The binder covers a patch of the ribosome assembly RNA-binding protein YhbY where several β-strands lie between helices. Arginines and lysines make much of this surface positively charged, while the strands also expose uncharged polar and nonpolar groups.

Target sequence: MSLSETQKRYLRGLGHQLKPIVMVGEAGLSASLLQEYETTLAHHELIKVRVKVGDRVERDALVNELCAKGKAELVQRVGNTALLYRPNPDKKKIVLPNP

The starting design, a helical minibinder of 85 residues: GEEEKRAIERAIKREARRILDEVARTGDVRRFRRLLEWIGRNPDNAEDLMWFITYEIVKRGLSPELERRLLRIIDEVAEEAAAAQ

Predicted structure:
Amino acid sequence: MSLSETQKRYLRGLGHQLKPIVMVGEAGLSASLLQEYETTLAHHELIKVRVKVGDRVERDALVNELCAKGKAELVQRVGNTALLYRPNPDKKKIVLPNP
Amino acid sequence: GEEEKRAIERAIKREARRILDEVARTGDVRRFRRLLEWIGRNPDNAEDLMWFITYEIVKRGLSPELERRLLRIIDEVAEEAAAAQ
């Protein structure tokens, strides 16, 4: 909602080569995984997460939950991997282009 | 070996760029879909290659409708590849 198409394209460019650094498996969103996710998202601002669970409906629900809990924007998803963005104004690393 | 894998990856990327240039001229997505389906049969790096191809699509400044069609094809093929793993 807060990202323009221009900004999403920019973030796709920065992130297309990233490797997933948060992995969600059949255990789902444990407290320790959510703590790792929050720390990682705050530090990097743009991360790939891999969500490999049950079927695509369950996978999509978990991706949506990660976005909601992390207050992150979904930039792009390909298969089981999603590129998520949340700016950290206290430790800003990524400067977005104008909308 | 690793050098052969990198050479194959470079060839796939080169072919993807060529096909996307053709799609930009013609609007015909059939070769693009076939390439994506071929890529999906190699699960070790299929998602990485598909991420590369999404980037190549958006770089080209295609019409929004054509861009959405290509990204939808990637999503469909990536789902099939992910389901096979």

Every structure and outcome here is computed, and none has been measured in a laboratory.

The binder lays helix 3 across the target's strands and the helix bearing its Arg9 and His16. Binder helix 4 adds acidic side chains that pair with target arginines. Each variant is built on the best design so far, called the incumbent, and compared with it. Edits always refer to the binder.

## Variant 1: Glu47Lys/Asp48Ala

In helix 3, Glu47 forms a salt bridge with the target's Arg50 and hydrogen bonds with its Thr81 and Asn80 backbone. Neighboring Asp48 pairs with target Lys19.

The Glu47Lys/Asp48Ala change seems to hurt predicted binding badly, and the starting design stays. Lys47 puts a positive charge beside target Arg50, and Ala48 makes no lasting contact. Repulsion and lost polar bonds probably contribute, though this variant cannot divide the blame between the edits.

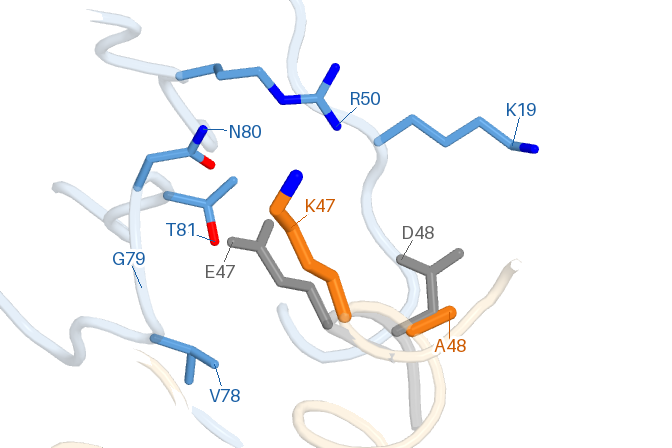
Glu47Lys/Asp48Ala, with old side chains in gray, new ones in orange and target residues, including Lys19, Arg50 and Thr81, in blue. Here and below, any dashes link polar atoms that lie close in one sampled model; the text follows the consensus of the predictions, so the two can differ.

## Variant 2: Ala78Arg/Gln85Glu

Ala78 in helix 4 rests against target Val78, while Gln85, at the binder's tail, grazes target Arg50 and Lys52.

Note that this pair is expected to weaken the complex, so it is dropped. Arg78 contacts target Val78 and Gly79, and Glu85 pairs with target Lys52, but binder Met50 loses its packing against target Val78. The bulky arginine may disturb the local fit, although neither edit is tested alone.

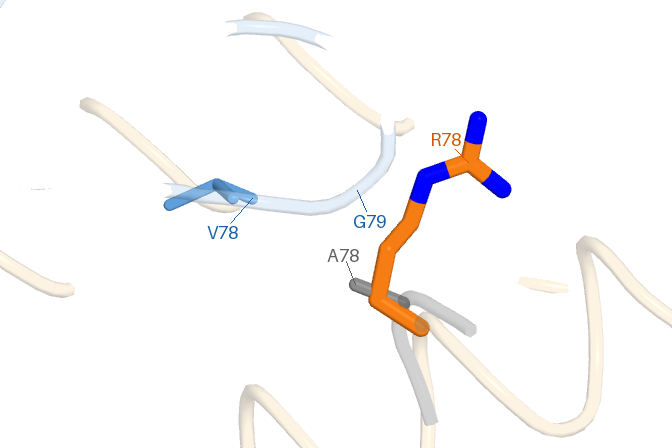
Ala78Arg beside target Val78 and Gly79.

## Variant 3: Trp51Phe/Ile73Val

Trp51 in helix 3 lies across the target's strands, touching Lys48, Gln76, Arg77, Val78, Thr81 and Leu83. Ile73 in binder helix 4 has no consistent contact with the target.

Once Trp51Phe/Ile73Val is introduced, the modelled interaction strengthens, and this variant becomes the incumbent. Phe51 keeps target Lys48, Gln76, Val78 and Thr81, while Val73 stays out of contact. Binder Thr54 gains a hydrogen bond to target Gln76, and binder Glu47 settles against target Gly79. A smaller ring may let helix 3 seat better, but a contribution from Val73 cannot be excluded.

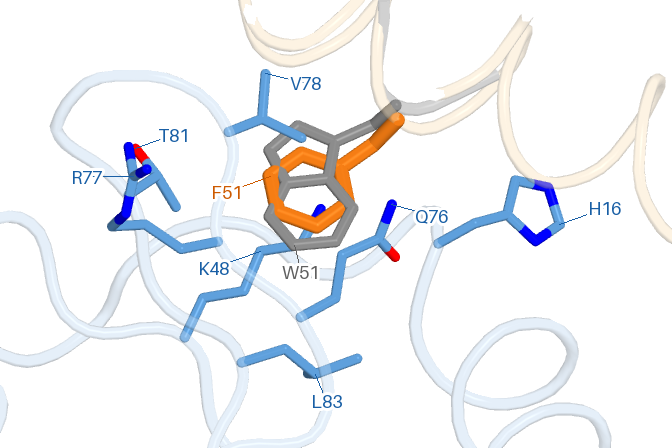
Trp51Phe among target residues including Lys48, Gln76, Val78 and Thr81.

## Variant 4: Glu47Ser

Glu47 now lies against target Val78 and Gly79, besides bonding to target Arg50, Asn80 and Thr81.

Due to Glu47Ser, the predicted interaction is undermined, and the edit is discarded. Serine retains only the hydrogen bond to target Thr81. It appears to lack both the length and the charge to engage the rest of this site.

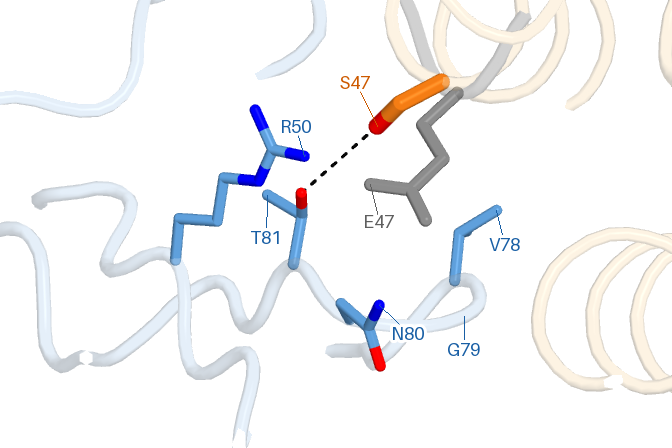
Glu47Ser near target Arg50, Asn80 and Thr81.

## Variant 5: Glu37Arg

Glu37 sits in helix 2 and has no regular partner on the target.

The Glu37Arg change seems to do little to predicted binding, and the incumbent stands. Arg37 finds no partner either, which suggests that a charge reversal can be tolerated away from the interface.

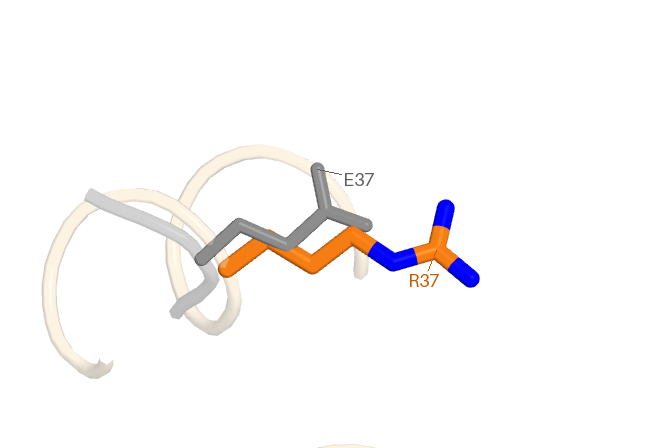
Glu37Arg, with no target residue near enough to draw.

## Variant 6: Glu47Asp/Glu67Ser

Both glutamates pair with target arginines, Glu47 with Arg50 and Glu67, in helix 4, with Arg9.

Together these edits are expected to weaken the complex, and neither is kept. Asp47 still hydrogen bonds to the target's Asn80 backbone and Thr81, but loses its bridge to Arg50. Ser67 falls out of contact, and binder Asp75 switches from target Arg77 to Arg56. Aspartate may be too short despite having the same charge, though the loss at position 67 could also matter.

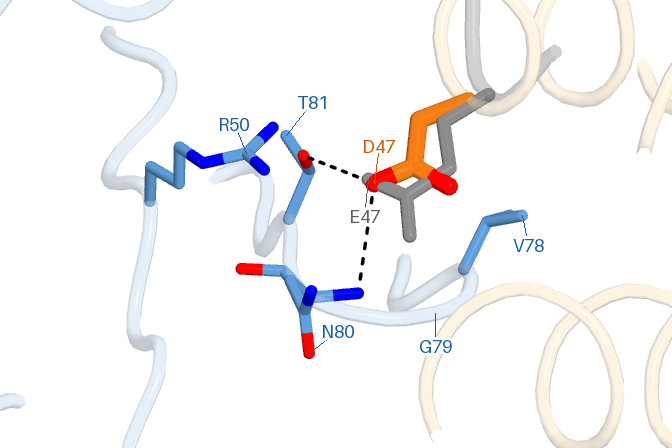
Glu47Asp with target Arg50, Asn80 and Thr81.

## Variant 7: Thr54Ile

Thr54, a turn along helix 3 from Phe51, touches target Gln76 and hydrogen bonds to it.

Once Thr54Ile is introduced, the computed interaction strengthens, giving a new incumbent. Ile54 gives up the hydrogen bond but still packs against target Gln76. A plausible reason is that a surface hydrogen bond, competing with water, is worth less here than a larger nonpolar side chain.

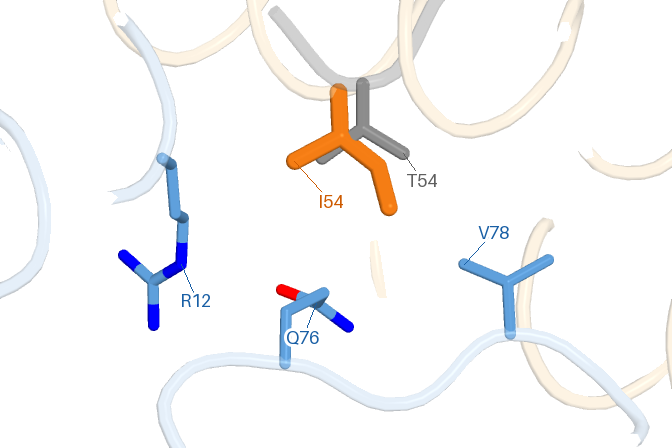
Thr54Ile beside target Arg12, Gln76 and Val78.

## Variant 8: Tyr55Gly

Tyr55 in helix 3 leans on Gly13 and His16 of a target helix.

Under Tyr55Gly, the predicted interaction is essentially undisturbed, and the incumbent remains. Gly55 only brushes target His16, binder Phe52 loses contact with that histidine, and binder Phe51 picks up target Leu83. Either the tyrosine contributes little or the new packing offsets its removal.

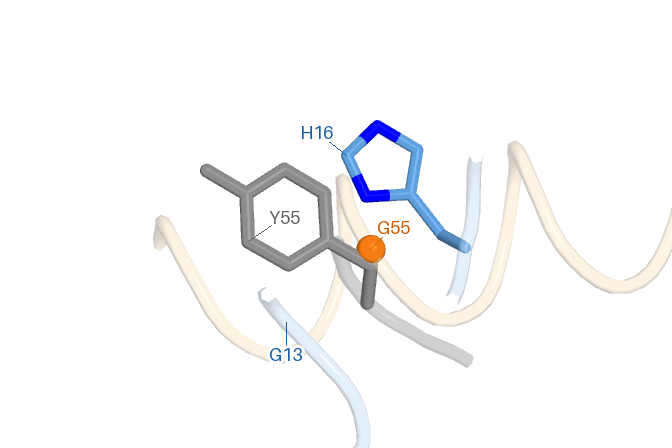
Tyr55Gly opposite target Gly13 and His16.

## Variant 9: Glu47Lys

This edit reverses the charge of Glu47, the partner of target Arg50, Asn80 and Thr81, while leaving binder Asp48 intact.

The change seems to hurt modelled binding severely and is rejected. Lys47 touches target Asn80, but the hydrogen bonds are gone and its charge sits near target Arg50. Exchanging attraction for repulsion is the likely cause, and this edit alone could account for the result of variant 1.

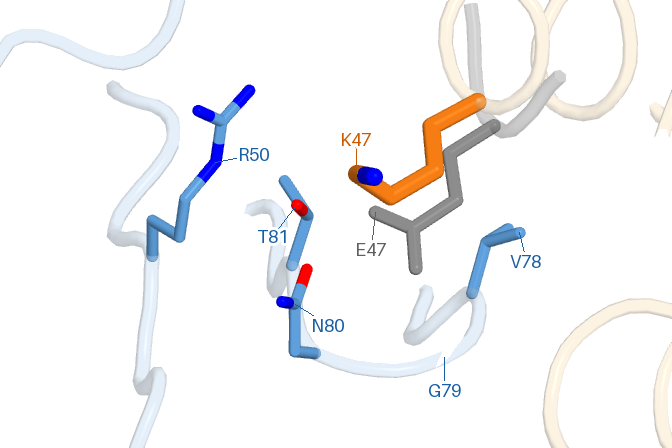
Glu47Lys near target Arg50, Asn80 and Thr81.

## Variant 10: Arg72Glu

Arg72 belongs to helix 4 but does not steadily engage the target.

Note that Arg72Glu is expected to leave the complex about as it was, so it is not adopted. Glu72 makes no lasting contact either. Extra negative charge apparently offers little without a partner, even against a basic surface.

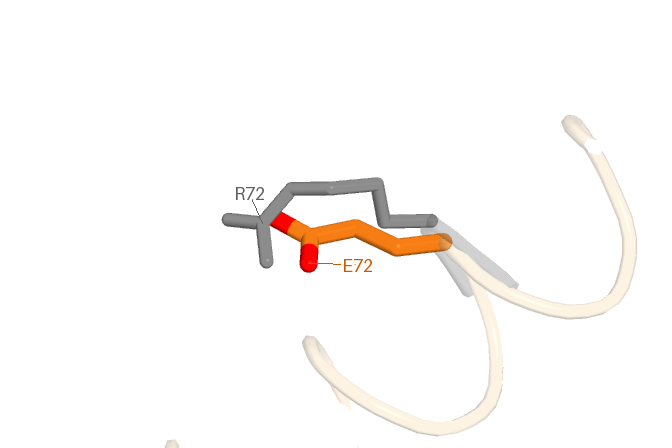
Arg72Glu, with no target residue within drawing range.

## Variant 11: Tyr55Thr

Here a small polar side chain replaces the ring of Tyr55, which covers target Gly13 and His16.

With Tyr55Thr in place, the predicted interaction persists almost unaltered, and the incumbent is retained. Thr55 hydrogen bonds to the backbone of target Gly13, while binder Asp48 loses its salt bridge to target Lys19. These shifts may cancel, but together with the glycine result they suggest that position 55 is permissive.

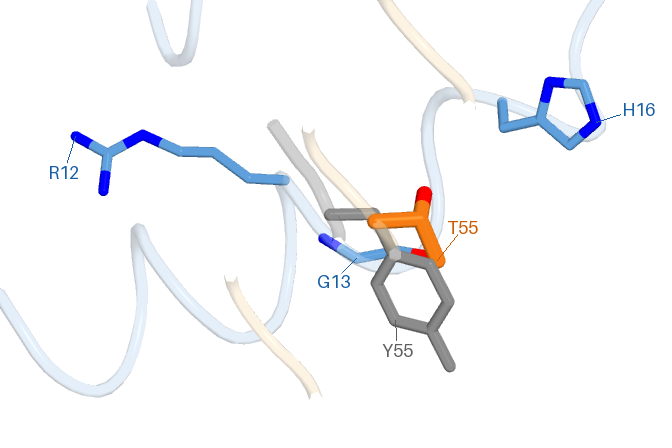
Tyr55Thr alongside target Arg12, Gly13 and His16.

## Variant 12: Phe52Asn

Phe52 in helix 3 rests against target His16.

The modelled interaction is largely undisturbed by Phe52Asn, which is not carried forward. Asn52 still meets that histidine, and binder Phe51 trades target His16 for Leu83. The contact at position 52 does not appear to need an aromatic ring.

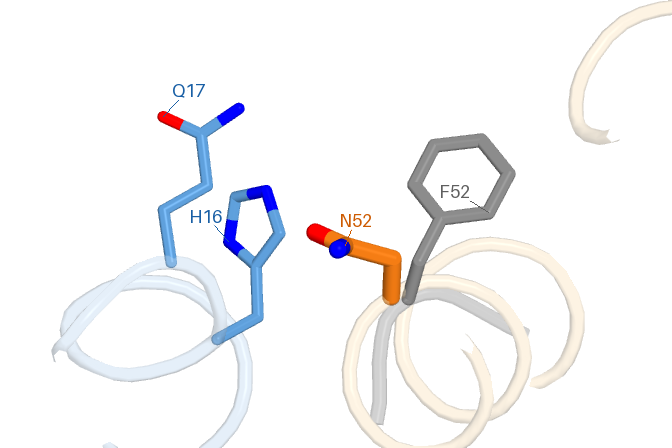
Phe52Asn next to target His16 and Gln17.

## Variant 13: Asp48Glu/Phe52Gln

Along helix 3, Asp48 pairs with target Lys19 and Phe52 touches target His16.

The Asp48Glu/Phe52Gln change seems to do next to nothing in the prediction, so the incumbent holds. Glu48 preserves the salt bridge and Gln52 the histidine contact, although binder Phe51 loses touch with target His16. Each replacement probably does much the same job as its predecessor.

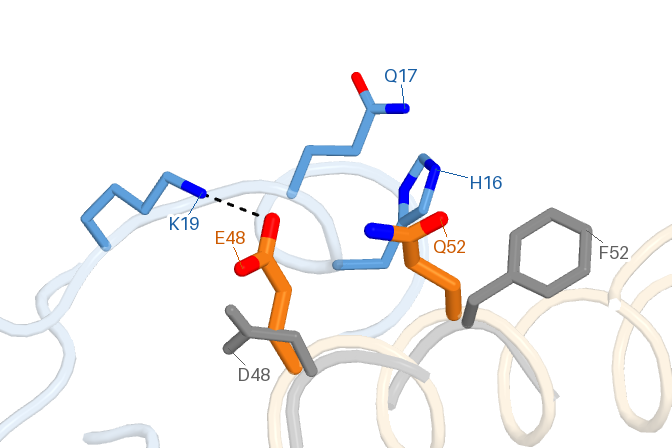
Asp48Glu/Phe52Gln with target His16, Gln17 and Lys19.

## Variant 14: Phe51Lys

In the incumbent, Phe51 nestles among target His16, Lys48, Gln76, Val78 and Thr81.

Phe51Lys is expected to weaken the complex greatly and is set aside. The binder adopts a different pose, with Lys51 against target Leu14. A flexible, charged side chain presumably cannot replace the ring in a partly buried site beside target Lys48.

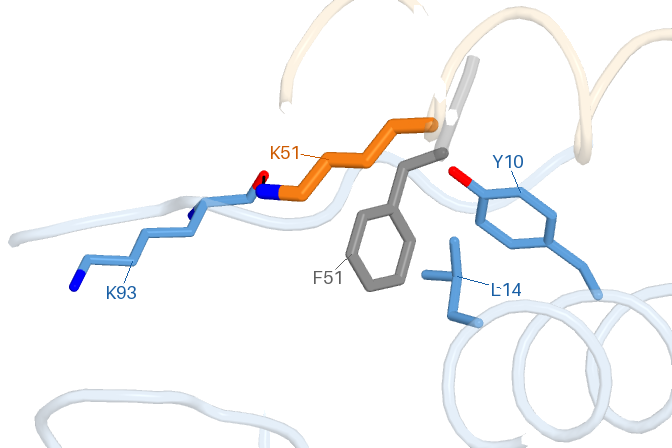
Phe51Lys with target Tyr10, Leu14 and Lys93, the old binder superimposed on the new pose.

## Variant 15: Glu47Arg/Tyr55Arg

Arginines replace both Glu47, which bridges to target Arg50, and Tyr55, which lies on target Gly13 and His16.

Due to these edits, the predicted interaction is severely undermined, and the incumbent stays. No reliable pose emerges, so the new contacts are unknown. Repulsion from target Arg50 would fit the Glu47Lys result, but binder Arg55 may add a penalty of its own.

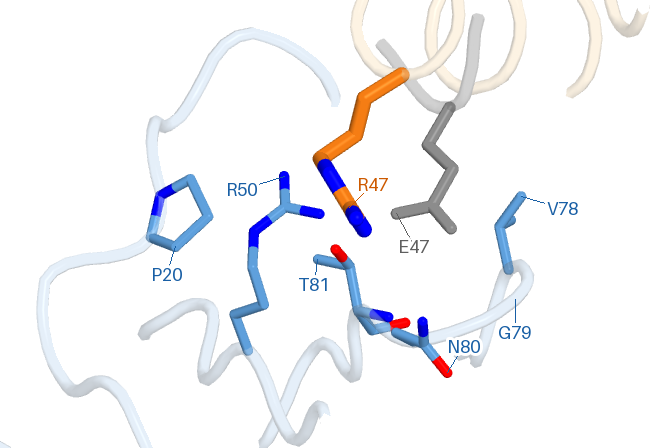
Glu47Arg near target Arg50, Asn80 and Thr81, with the variant superimposed on the earlier design's pose.

## Variant 16: Phe51Val/Gly61Ser

Phe51 spans the target's strands and reaches its His16, whereas Gly61 lies in a binder loop without steady target contact.

The Phe51Val/Gly61Ser change seems to hurt computed binding badly and is dropped. Val51 touches target His16, Gln76 and Val78 but misses Lys48 and Thr81, and binder Ile54 loses target Gln76. Ser61 remains out of contact. Valine probably underfills the site, although an effect of the loop edit is possible.

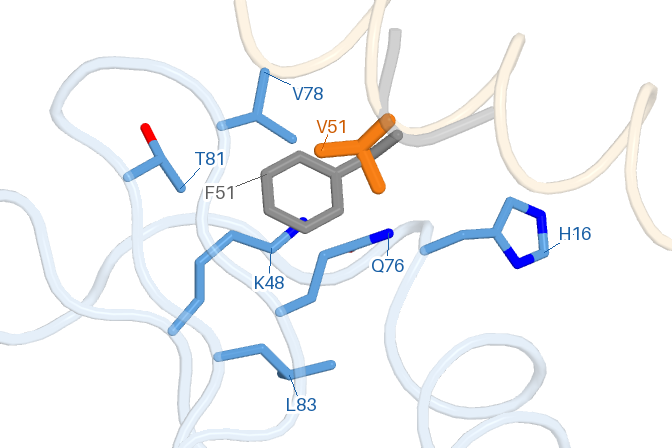
Phe51Val amid target His16, Lys48, Gln76, Val78 and Thr81.

## Variant 17: Phe51Ser/Ile54Ala

Phe51 and Ile54 form a nonpolar patch on helix 3, the ring lying across the target's strands and the isoleucine on its Gln76.

Note that shrinking both is expected to weaken the complex greatly, so the incumbent is kept. Ser51 and Ala54 make only glancing contact with the target. Lost packing is the likely explanation, with each edit's share unresolved.

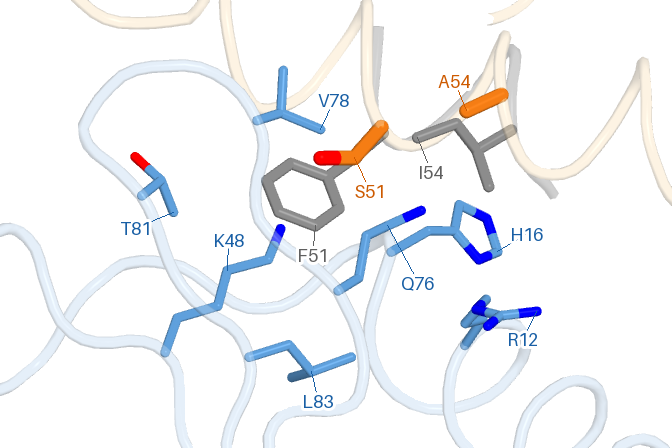
Phe51Ser/Ile54Ala facing target residues including His16, Lys48, Gln76 and Val78.

## Variant 18: Ala82Leu

Ala82, near the end of helix 4, scarcely reaches target Gly79 and Asn80.

Once Ala82Leu is introduced, the predicted interaction strengthens, and the variant becomes the incumbent. Leu82 lies against target Gly79, although binder Ala78 loses contact with target Val78. Glycine leaves its backbone exposed, and the longer leucine plausibly covers surface that alanine leaves open.

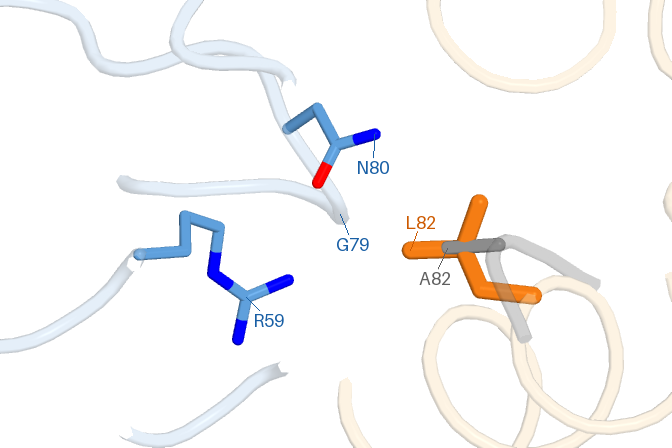
Ala82Leu beside target Arg59, Gly79 and Asn80.

## The resulting design

The best design overall carries Trp51Phe/Thr54Ile/Ile73Val/Ala82Leu. It is predicted to bind far better than the starting design, with a confidently modelled interface.

Final sequence: GEEEKRAIERAIKREARRILDEVARTGDVRRFRRLLEWIGRNPDNAEDLMFFIIYEIVKRGLSPELERRLLRVIDEVAEEALAAQ

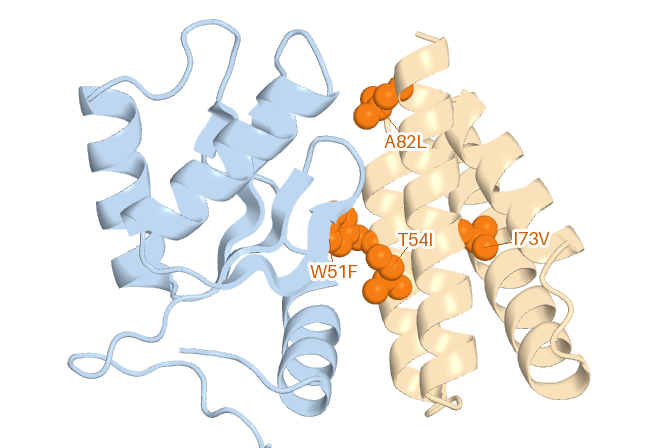
The whole final complex, with the target in pale blue, the binder in pale orange and side chains that differ from the start as orange spheres.

## What YhbY wants from a binder

The predictions favor an interface built around binder positions 47 and 51. At 47 they favor glutamate, which reaches target Arg50 while hydrogen bonding to the target's Asn80 backbone and Thr81. At 51 they favor an aromatic ring across the strands, with phenylalanine, introduced alongside Ile73Val, faring best. Larger nonpolar side chains improve predicted binding at two further positions: isoleucine at 54 against target Gln76, and leucine at 82 against target Gly79.

Binder Glu67, Asp75 and Glu79 pair with target arginines in the final model, but their individual worth is untested. Binder positions 52 and 55 tolerate the smaller uncharged residues tried, 48 accepts either acid, and charge reversals at 37 and 72 make little difference.

Above all, the predictions argue against a positive charge at binder position 47 and against a small or positively charged residue at 51. Shortening the side chain at 47 is also disfavored, and keeping its negative charge may not be enough if it no longer reaches target Arg50.